A phenylalanine on a helix, next to a strand whose backbone offers hydrogen bonds, marks this site on 3-dehydroquinate dehydratase from Yersinia pseudotuberculosis serotype IB. The binder is a 92-residue miniprotein. Nothing here has been assayed: every structure and every effect on binding is a model's prediction.

Target sequence: MSDKFHILLLNGPNLNLLGTREPEKYGYTTLAEIVSQLEIQAQGMDVALSHLQSNAEHALIDSIHQARGNTDFILINPAAFTHTSVALRDALLGVQIPFIEIHLSNVHAREPFRHHSYLSDIAVGVICGLGADGYNFALQAAVNRLSKSN

Starting binder: GKEELKKKIKKLKKEMGKIAYEFYKENGQSIVVEVGGKYYALIFIDDGVFYAKSDEKPSNMEFKDKETKEKAKRLIELLKEYLELDEELKKQ

Co-folded model of the target and the binder:
Amino acid sequence: MSDKFHILLLNGPNLNLLGTREPEKYGYTTLAEIVSQLEIQAQGMDVALSHLQSNAEHALIDSIHQARGNTDFILINPAAFTHTSVALRDALLGVQIPFIEIHLSNVHAREPFRHHSYLSDIAVGVICGLGADGYNFALQAAVNRLSKSN
Amino acid sequence: GKEELKKKIKKLKKEMGKIAYEFYKENGQSIVVEVGGKYYALIFIDDGVFYAKSDEKPSNMEFKDKETKEKAKRLIELLKEYLELDEELKKQ
Repeated sequence: MSDKFHILLLNGPNLNLLGTREPEKYGYTTLAEIVSQLEIQAQGMDVALSHLQSNAEHALIDSIHQARGNTDFILINPAAFTHTSVALRDALLGVQIPFIEIHLSNVHAREPFRHHSYLSDIAVGVICGLGADGYNFALQAAVNRLSKSN
Repeated sequence: GKEELKKKIKKLKKEMGKIAYEFYKENGQSIVVEVGGKYYALIFIDDGVFYAKSDEKPSNMEFKDKETKEKAKRLIELLKEYLELDEELKKQ
């Protein structure tokens, strides 16, 4: 069967360290394991899943730009850029692709400077504090929304 | 009719979305509720709520304070009604 939707998964800085960094907060699942399980889920839903993790702000921004015209939905865990990047916000606004913002941990259980997101008010939705499961829920939610759009 | 059912569903989604958003603002975490042996992560959005469901309990589901438990109970009530109406809509 041909793919029904194309979804882009973006992971920001330091998420390549998942599984060893603060596992009591982020769990023991590596990013590679998260992506692998999402690819299986996407295949079962007829979704073409593309993904990128980068510590470089410009790489995430360029990926967002390249998604214009060929991507139906973005899933993004912006990591630290959540709290600092107007540029990432403006990239997402500029391409007008719907997106869900993902965070592994409870952001209010962290430092006060992590309580604000530059993305949450323009996101289609936010999933926060559910660990690796948050990615699987976000994919399901994106497909549900796309399937109900007319 | 079908249009009345859609209006009821839209109203329920807005109410659930408001509660889920307020929970997120207050707790920094998405809310998960259990209905009928399935677990629903409620994702707030600009036109109501979307949800994702799982047969497996998420690890970060427990809430200890009374106000949070009351919000969860209210969301469970609304979600049950929404699921019934959504099922009815699919039959029409």

At the start, the binder's Ala41, Ala52, Ser54 and Pro58 surround that phenylalanine, the target's Phe137. Binder Gly28 and Ser30 pair with the backbone of target Val107 and Cys128, while binder Asp46 forms a salt bridge with target Arg145. Each candidate is made from, and compared with, the best design so far, called the baseline.

Q: What's the predicted binding outcome of N27K+I45T?

A: No meaningful shift, so the baseline stands. Binder position 27 hydrogen-bonds to target Asn106 through its backbone, which lysine preserves. The smaller Thr45 still meets target Val124. Nearby, the binder's Asp46 loses its salt bridge to target Arg145, with little apparent net cost.

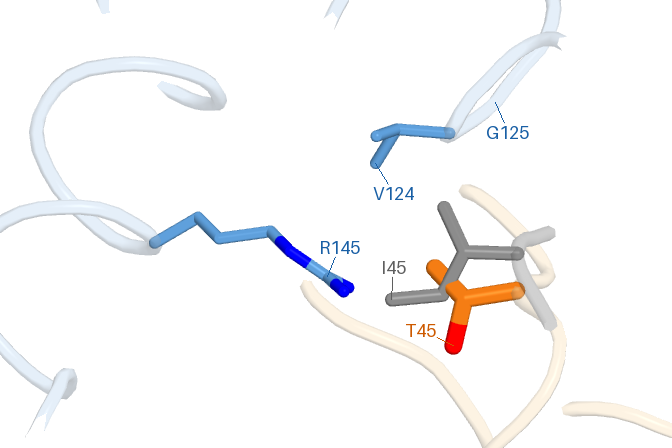
I45T beside target Val124, Gly125 and Arg145, with the old side chain gray, the new one orange and the target's residues blue. In every panel, a dashed line is a polar contact in that particular model; the text follows the consensus of the predictions, so the two can differ.

Q: In your opinion, does Q29E push the binder's predicted affinity up or down?

A: Neither direction, it seems, and the change is not kept. Glutamate has nearly the shape of glutamine and retains this loop residue's hydrogen bond to target Asn106. Its close contact moves from target Gly129 to Asn106, and the new charge brings no evident benefit.

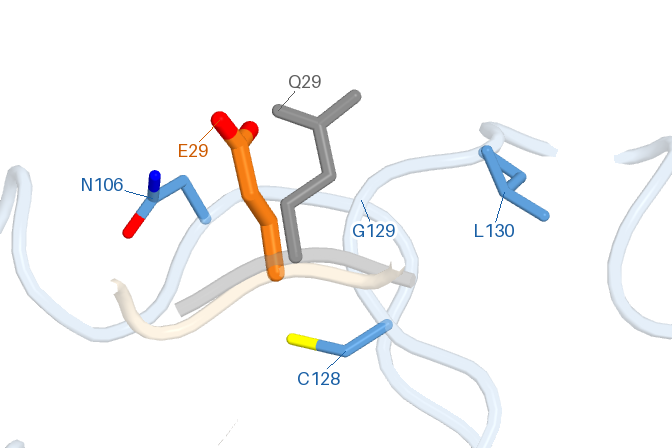
Q29E with target Asn106, Cys128, Gly129 and Leu130.

Q: Could you tell me whether F44H+I45T+S59D improves the modelled affinity?

A: Yes, modelled affinity improves, and this candidate becomes the baseline. The contacts do not explain why. On the binder's second strand, His44 only grazes target residues 124 to 126, as phenylalanine did. In the binder's loops, Thr45 stays against target Val124, and Asp59 loses serine's faint contact with target Asp133. No single change can take the credit.

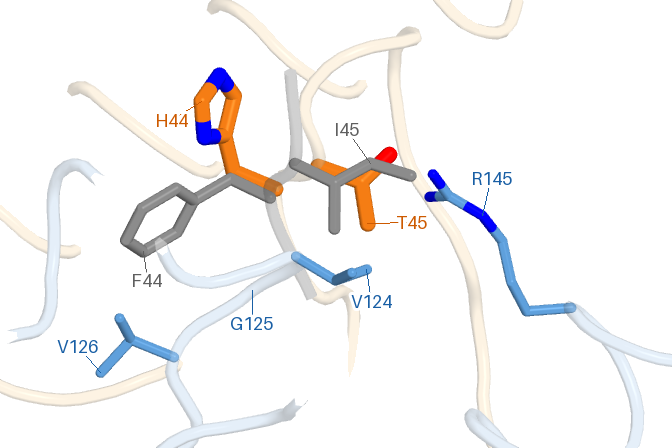
I45T and F44H with target Val124, Gly125, Val126 and Arg145.

Q: Is D46S+F50E+A52E predicted to be an improvement on the baseline?

A: No, a large step backward, and it is discarded. The binder can no longer be placed reliably. In the baseline, its Asp46 pairs with target Arg145, Phe50 rests on target Ala141, and Ala52 fits against target Phe137 and Gln140. Removing a salt bridge while pushing a charge toward an aromatic ring may be the trouble, though the changes are not separated.

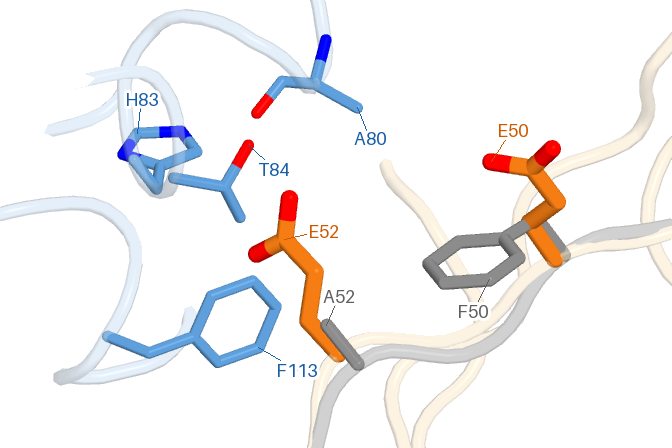
A52E and F50E, with the baseline binder overlaid on the candidate, near target Ala80, His83, Thr84 and Phe113.

Q: Might Y24T+A41F+D47E be expected to bind the target more poorly?

A: Yes, much poorer binding is expected, with no dependable binding mode, so the baseline stays. Threonine probably cannot span the gap from the binder's first helix to target Val126 and Cys128 as Tyr24 does. Phenylalanine may crowd target Phe137 where Ala41 fits. Glu47 keeps the charge that pairs Asp47 with target Arg145, but alters its reach.

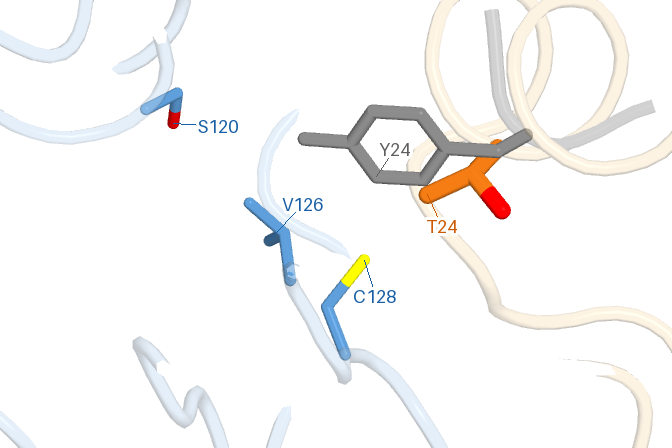
Y24T with target Ser120, Val126 and Cys128.

Q: What's Q29F likely to do to binding?

A: Likely nothing, the model says, and glutamine stays. The ring lies against target Asn106 but cannot make glutamine's hydrogen bond. Elsewhere, binder Ser30 and Asn60 gain contacts while the salt bridges to target Arg145 disappear. The side-chain hydrogen bond at position 29 appears dispensable.

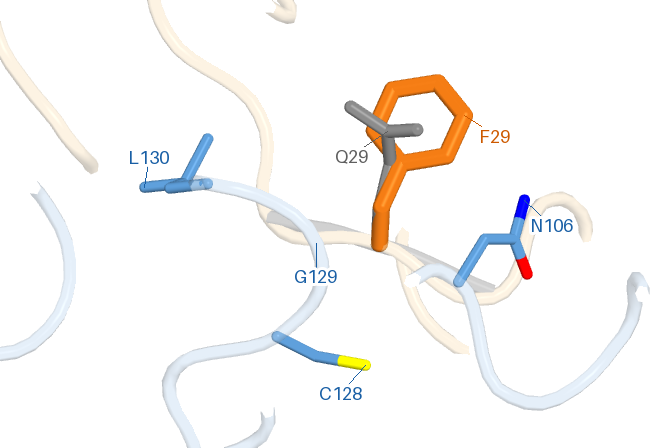
Q29F with target Asn106, Cys128, Gly129 and Leu130.

Q: What's the computed binding outcome of G28L+Q29R+A52I?

A: A large reduction, leaving the binder's position uncertain, and the candidate is dropped. In the baseline, binder Gly28 makes backbone hydrogen bonds with target Val107 and His108, beside the bond from Gln29 to target Asn106. Leucine and arginine may distort this closely fitting loop, and branched Ile52 may be too bulky beside target Phe137.

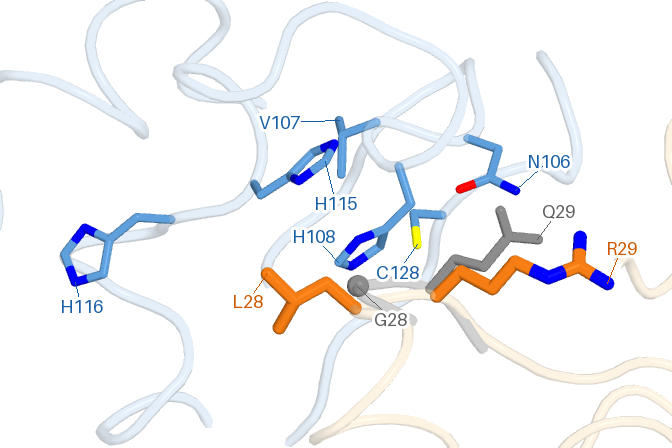
G28L and Q29R, with the baseline binder overlaid, near target Asn106, Val107, His108 and Cys128.

Q: I'd welcome your opinion: does S30M+S54F push predicted affinity up or down?

A: Far down, with no convincing complex, so both serines remain. Binder Ser30 hydrogen-bonds to the backbone of target Cys128 through both its main chain and its hydroxyl, while Ser54, on the third strand, touches target Phe137. Methionine lacks that hydroxyl, and both replacements plausibly need more room than the interface allows.

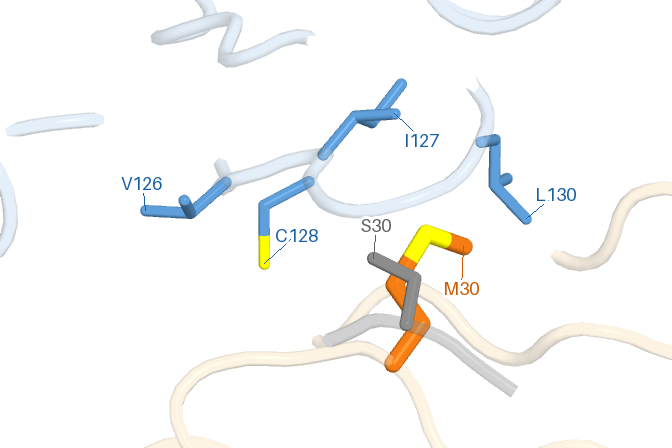
S30M with target Val126, Ile127, Cys128 and Leu130.

Q: Would you tell me whether V32F+I43L+S54V improves the computed affinity?

A: No, computed affinity drops, and the baseline holds. On the binder's strands, Phe32 still reaches target Leu130 and Val54 still reaches target Phe137, but Leu43 keeps target Ile127 while losing Gly125. Binder Ser30 also parts from Leu130, and Ala41 from Phe137. The reshaped hydrophobic surface seems to fit less closely.

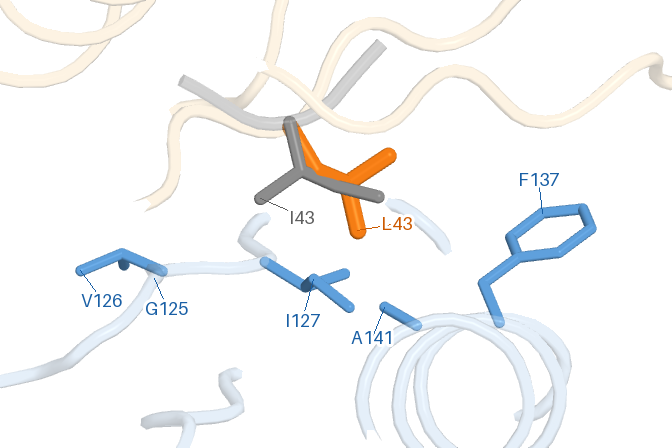
I43L with target Gly125, Ile127, Phe137 and Ala141.

Q: Is D47W+F50Q predicted to improve on the baseline?

A: No, a step backward, and neither change is kept. The binder's Trp47 leans on target Val124 and Arg145 in place of aspartate's salt bridge, and Gln50 touches Arg145 rather than target Ala141. Binder Asp46 loses its salt bridge too. Neutral contact may be a poor substitute for charge pairing here.

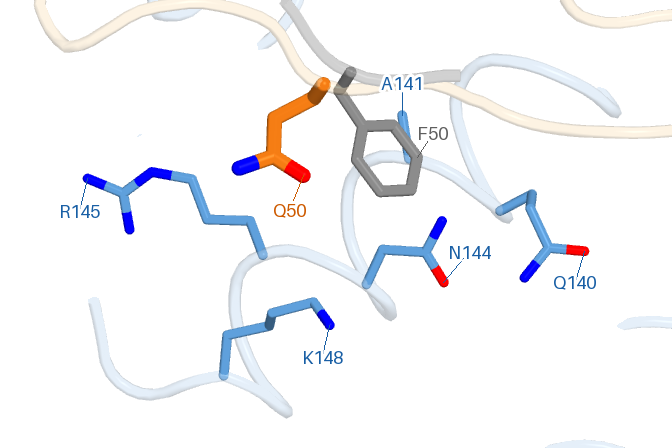
F50Q with target Ala141, Asn144, Arg145 and Lys148.

Q: Might S30F+F50Y+A52L be expected to bind more poorly?

A: Yes, far poorer binding is expected, and the candidate is set aside. The model finds no trustworthy arrangement. Phe30 removes the binder hydroxyl that bonds to target Cys128, Leu52 adds bulk facing target Phe137 and Gln140, and Tyr50 adds a hydroxyl to the ring that met target Ala141. Crowding at the two small positions is a reasonable inference.

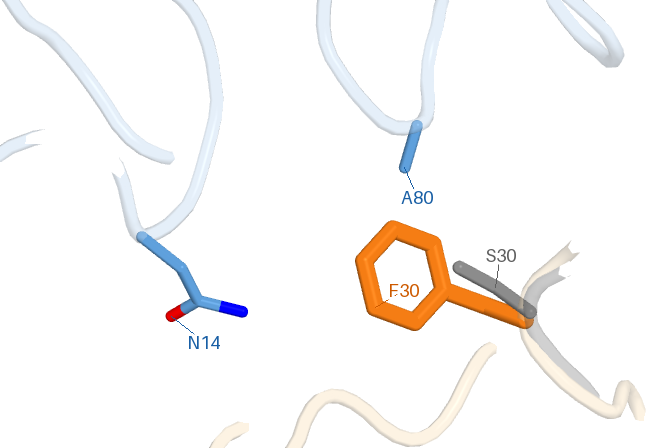
S30F, with the baseline binder overlaid, near target Asn14 and Ala80.

Q: What's N27K+F50E likely to do to binding?

A: Likely enhance it greatly, by prediction, and both changes enter the baseline. On the binder's third strand, Glu50 keeps contact with target Ala141, adds Arg145 and forms a salt bridge with Lys148. Lys27 retains the backbone bond to target Asn106, though binder Gly28 loses its bond to target His108.

An acid facing this basic patch is the likeliest explanation, but neither change is tested alone. F50E also appears in D46S+F50E+A52E, which suggests that its companions there caused the loss.

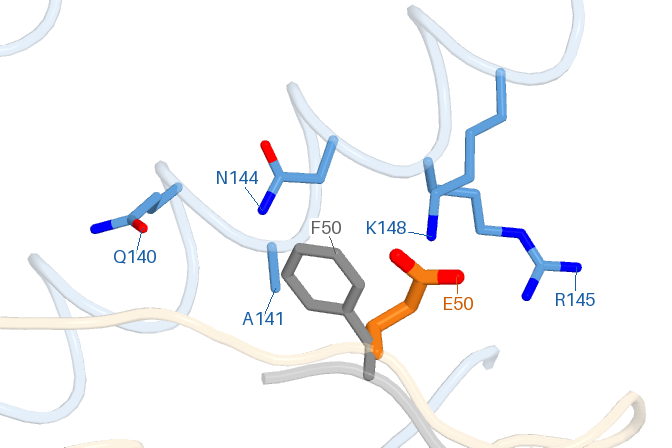
F50E with target Ala141, Asn144, Arg145 and Lys148.

Q: What's the predicted binding outcome of K53Y?

A: An improvement, and Tyr53 joins the baseline. This binder strand position hydrogen-bonds to target Gln140 through its backbone both before and after, so the contacts leave the gain unexplained. Tyrosine generally suits strands and might steady this one.

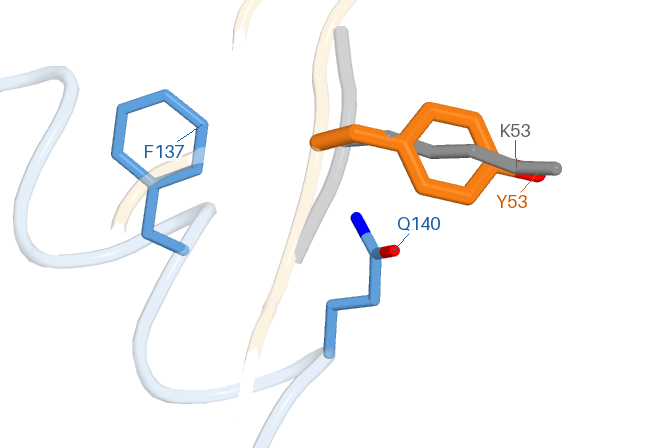
K53Y with target Phe137 and Gln140.

Q: In your view, does Y24N push modelled affinity up or down?

A: Down, so tyrosine stays. Its ring extends from the binder's first helix to cover target Val126 and Cys128, which the short, polar asparagine hardly reaches. The adjoining binder loop also loses hydrogen bonds from Gly28 to target Val107 and from Gln29 to target Asn106, suggesting that the ring helps seat that loop.

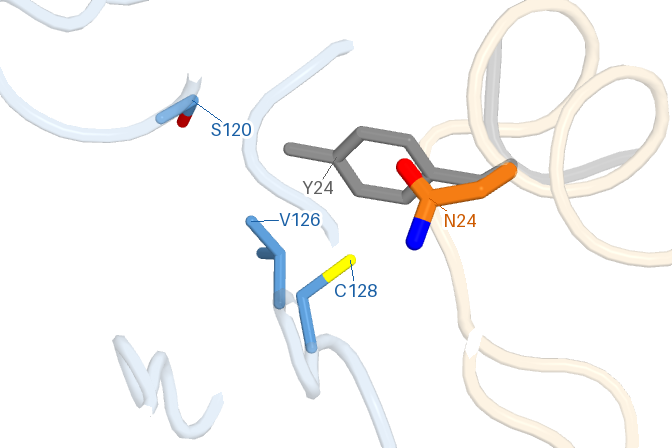
Y24N with target Ser120, Val126 and Cys128.

Q: Could you tell me whether Q29E+S30A+Y51P improves the predicted affinity?

A: No, predicted affinity drops sharply, and the baseline is unchanged. The binder shifts: Ala30 pairs with the backbone of target Gly129 instead of Cys128, Glu29 only brushes target Asn106, and Tyr24 leaves target Val126 and Cys128. Pro51 loses the backbone bond to target Asn144.

Since Q29E alone made little difference earlier, suspicion falls on the missing serine hydroxyl and on proline, which lacks a backbone NH and tends to disrupt strands.

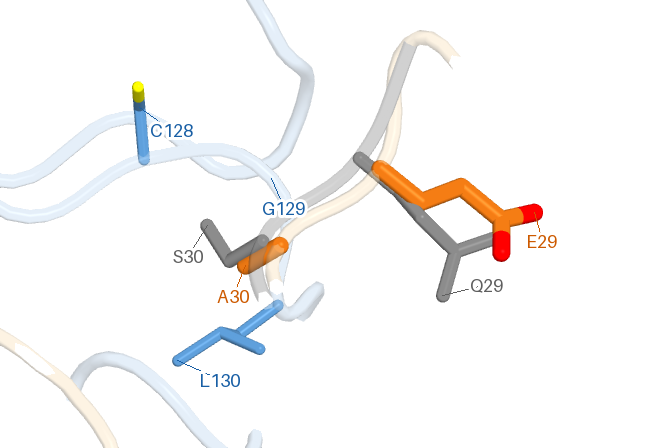
S30A and Q29E, with the baseline binder overlaid, near target Cys128, Gly129 and Leu130.

Q: Is Y51N+P58D predicted to be an improvement on the baseline?

A: No, a step backward, and it is not carried forward. Binder Asn51 preserves the backbone bond to target Asn144. In the loop after that strand, Pro58 nestles against target Asp133 and Phe137, whereas Asp58 puts a negative charge close to Asp133. Repulsion and lost packing plausibly explain the decline, though Y51N may contribute.

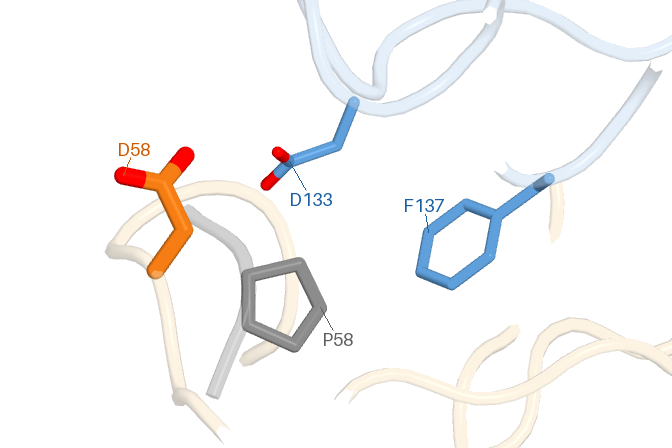
P58D with target Asp133 and Phe137.

Q: Might Y51H be expected to bind more poorly?

A: No; predicted binding is similar, and the baseline keeps tyrosine. Binder His51 makes the same backbone hydrogen bond to target Asn144, consistent with a position that works mainly through its main chain.

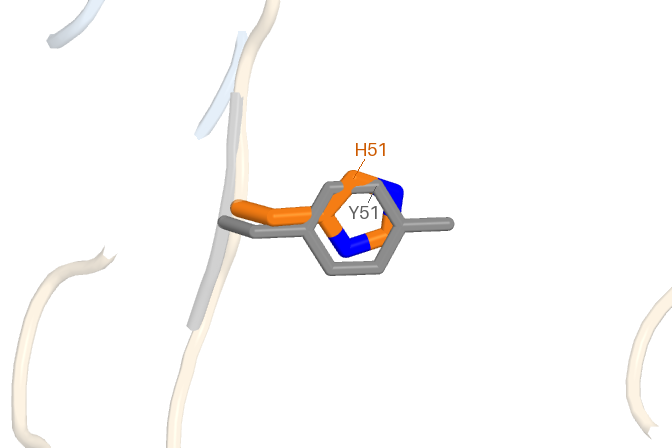
Y51H, with no target residue close enough to be drawn.

The best design overall is the baseline reached with K53Y. It carries N27K+F44H+I45T+F50E+K53Y+S59D, is predicted to bind far better than the start, and has a confidently modelled interface.

Final binder: GKEELKKKIKKLKKEMGKIAYEFYKEKGQSIVVEVGGKYYALIHTDDGVEYAYSDEKPDNMEFKDKETKEKAKRLIELLKEYLELDEELKKQ

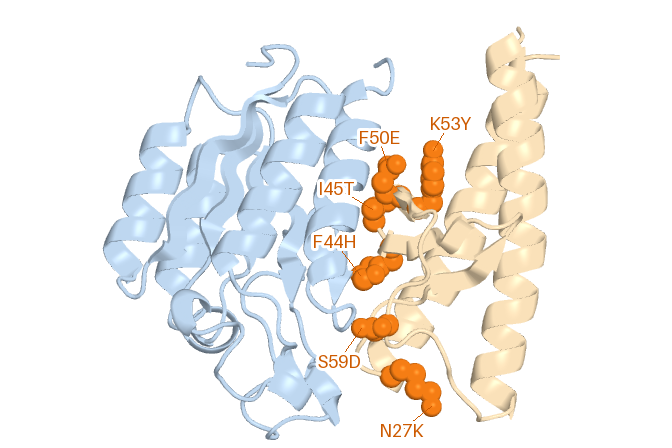
The whole final complex, with the target pale blue, the binder pale orange and the side chains that differ from the start as orange spheres.

The predictions favor a binder that lies close along the target's Val126 to Leu130 stretch. That means a large ring at binder position 24, glycine at 28 for backbone pairing with target Val107, and serine at 30 to bond with target Cys128, supported by the hydrophobic Val32 and Ile43. Around target Phe137, they favor compact binder residues: Ala41, Ala52, Ser54 and Pro58. Facing target Arg145 and Lys148, they favor the binder's acids Asp46, Asp47 and Glu50. Binder positions 51 and 53 contribute backbone hydrogen bonds, with tyrosine preferred to lysine at 53, while position 29 tolerates quite different side chains.

The predictions disfavor shortening binder Tyr24, replacing Gly28 or Ser30, adding bulk around target Phe137, removing the acids that face target Arg145, and placing proline at binder position 51 or an acid at 58. Apart from the Tyr24 result, these cautions rest on combined changes, so they describe regions of the interface more securely than individual residues.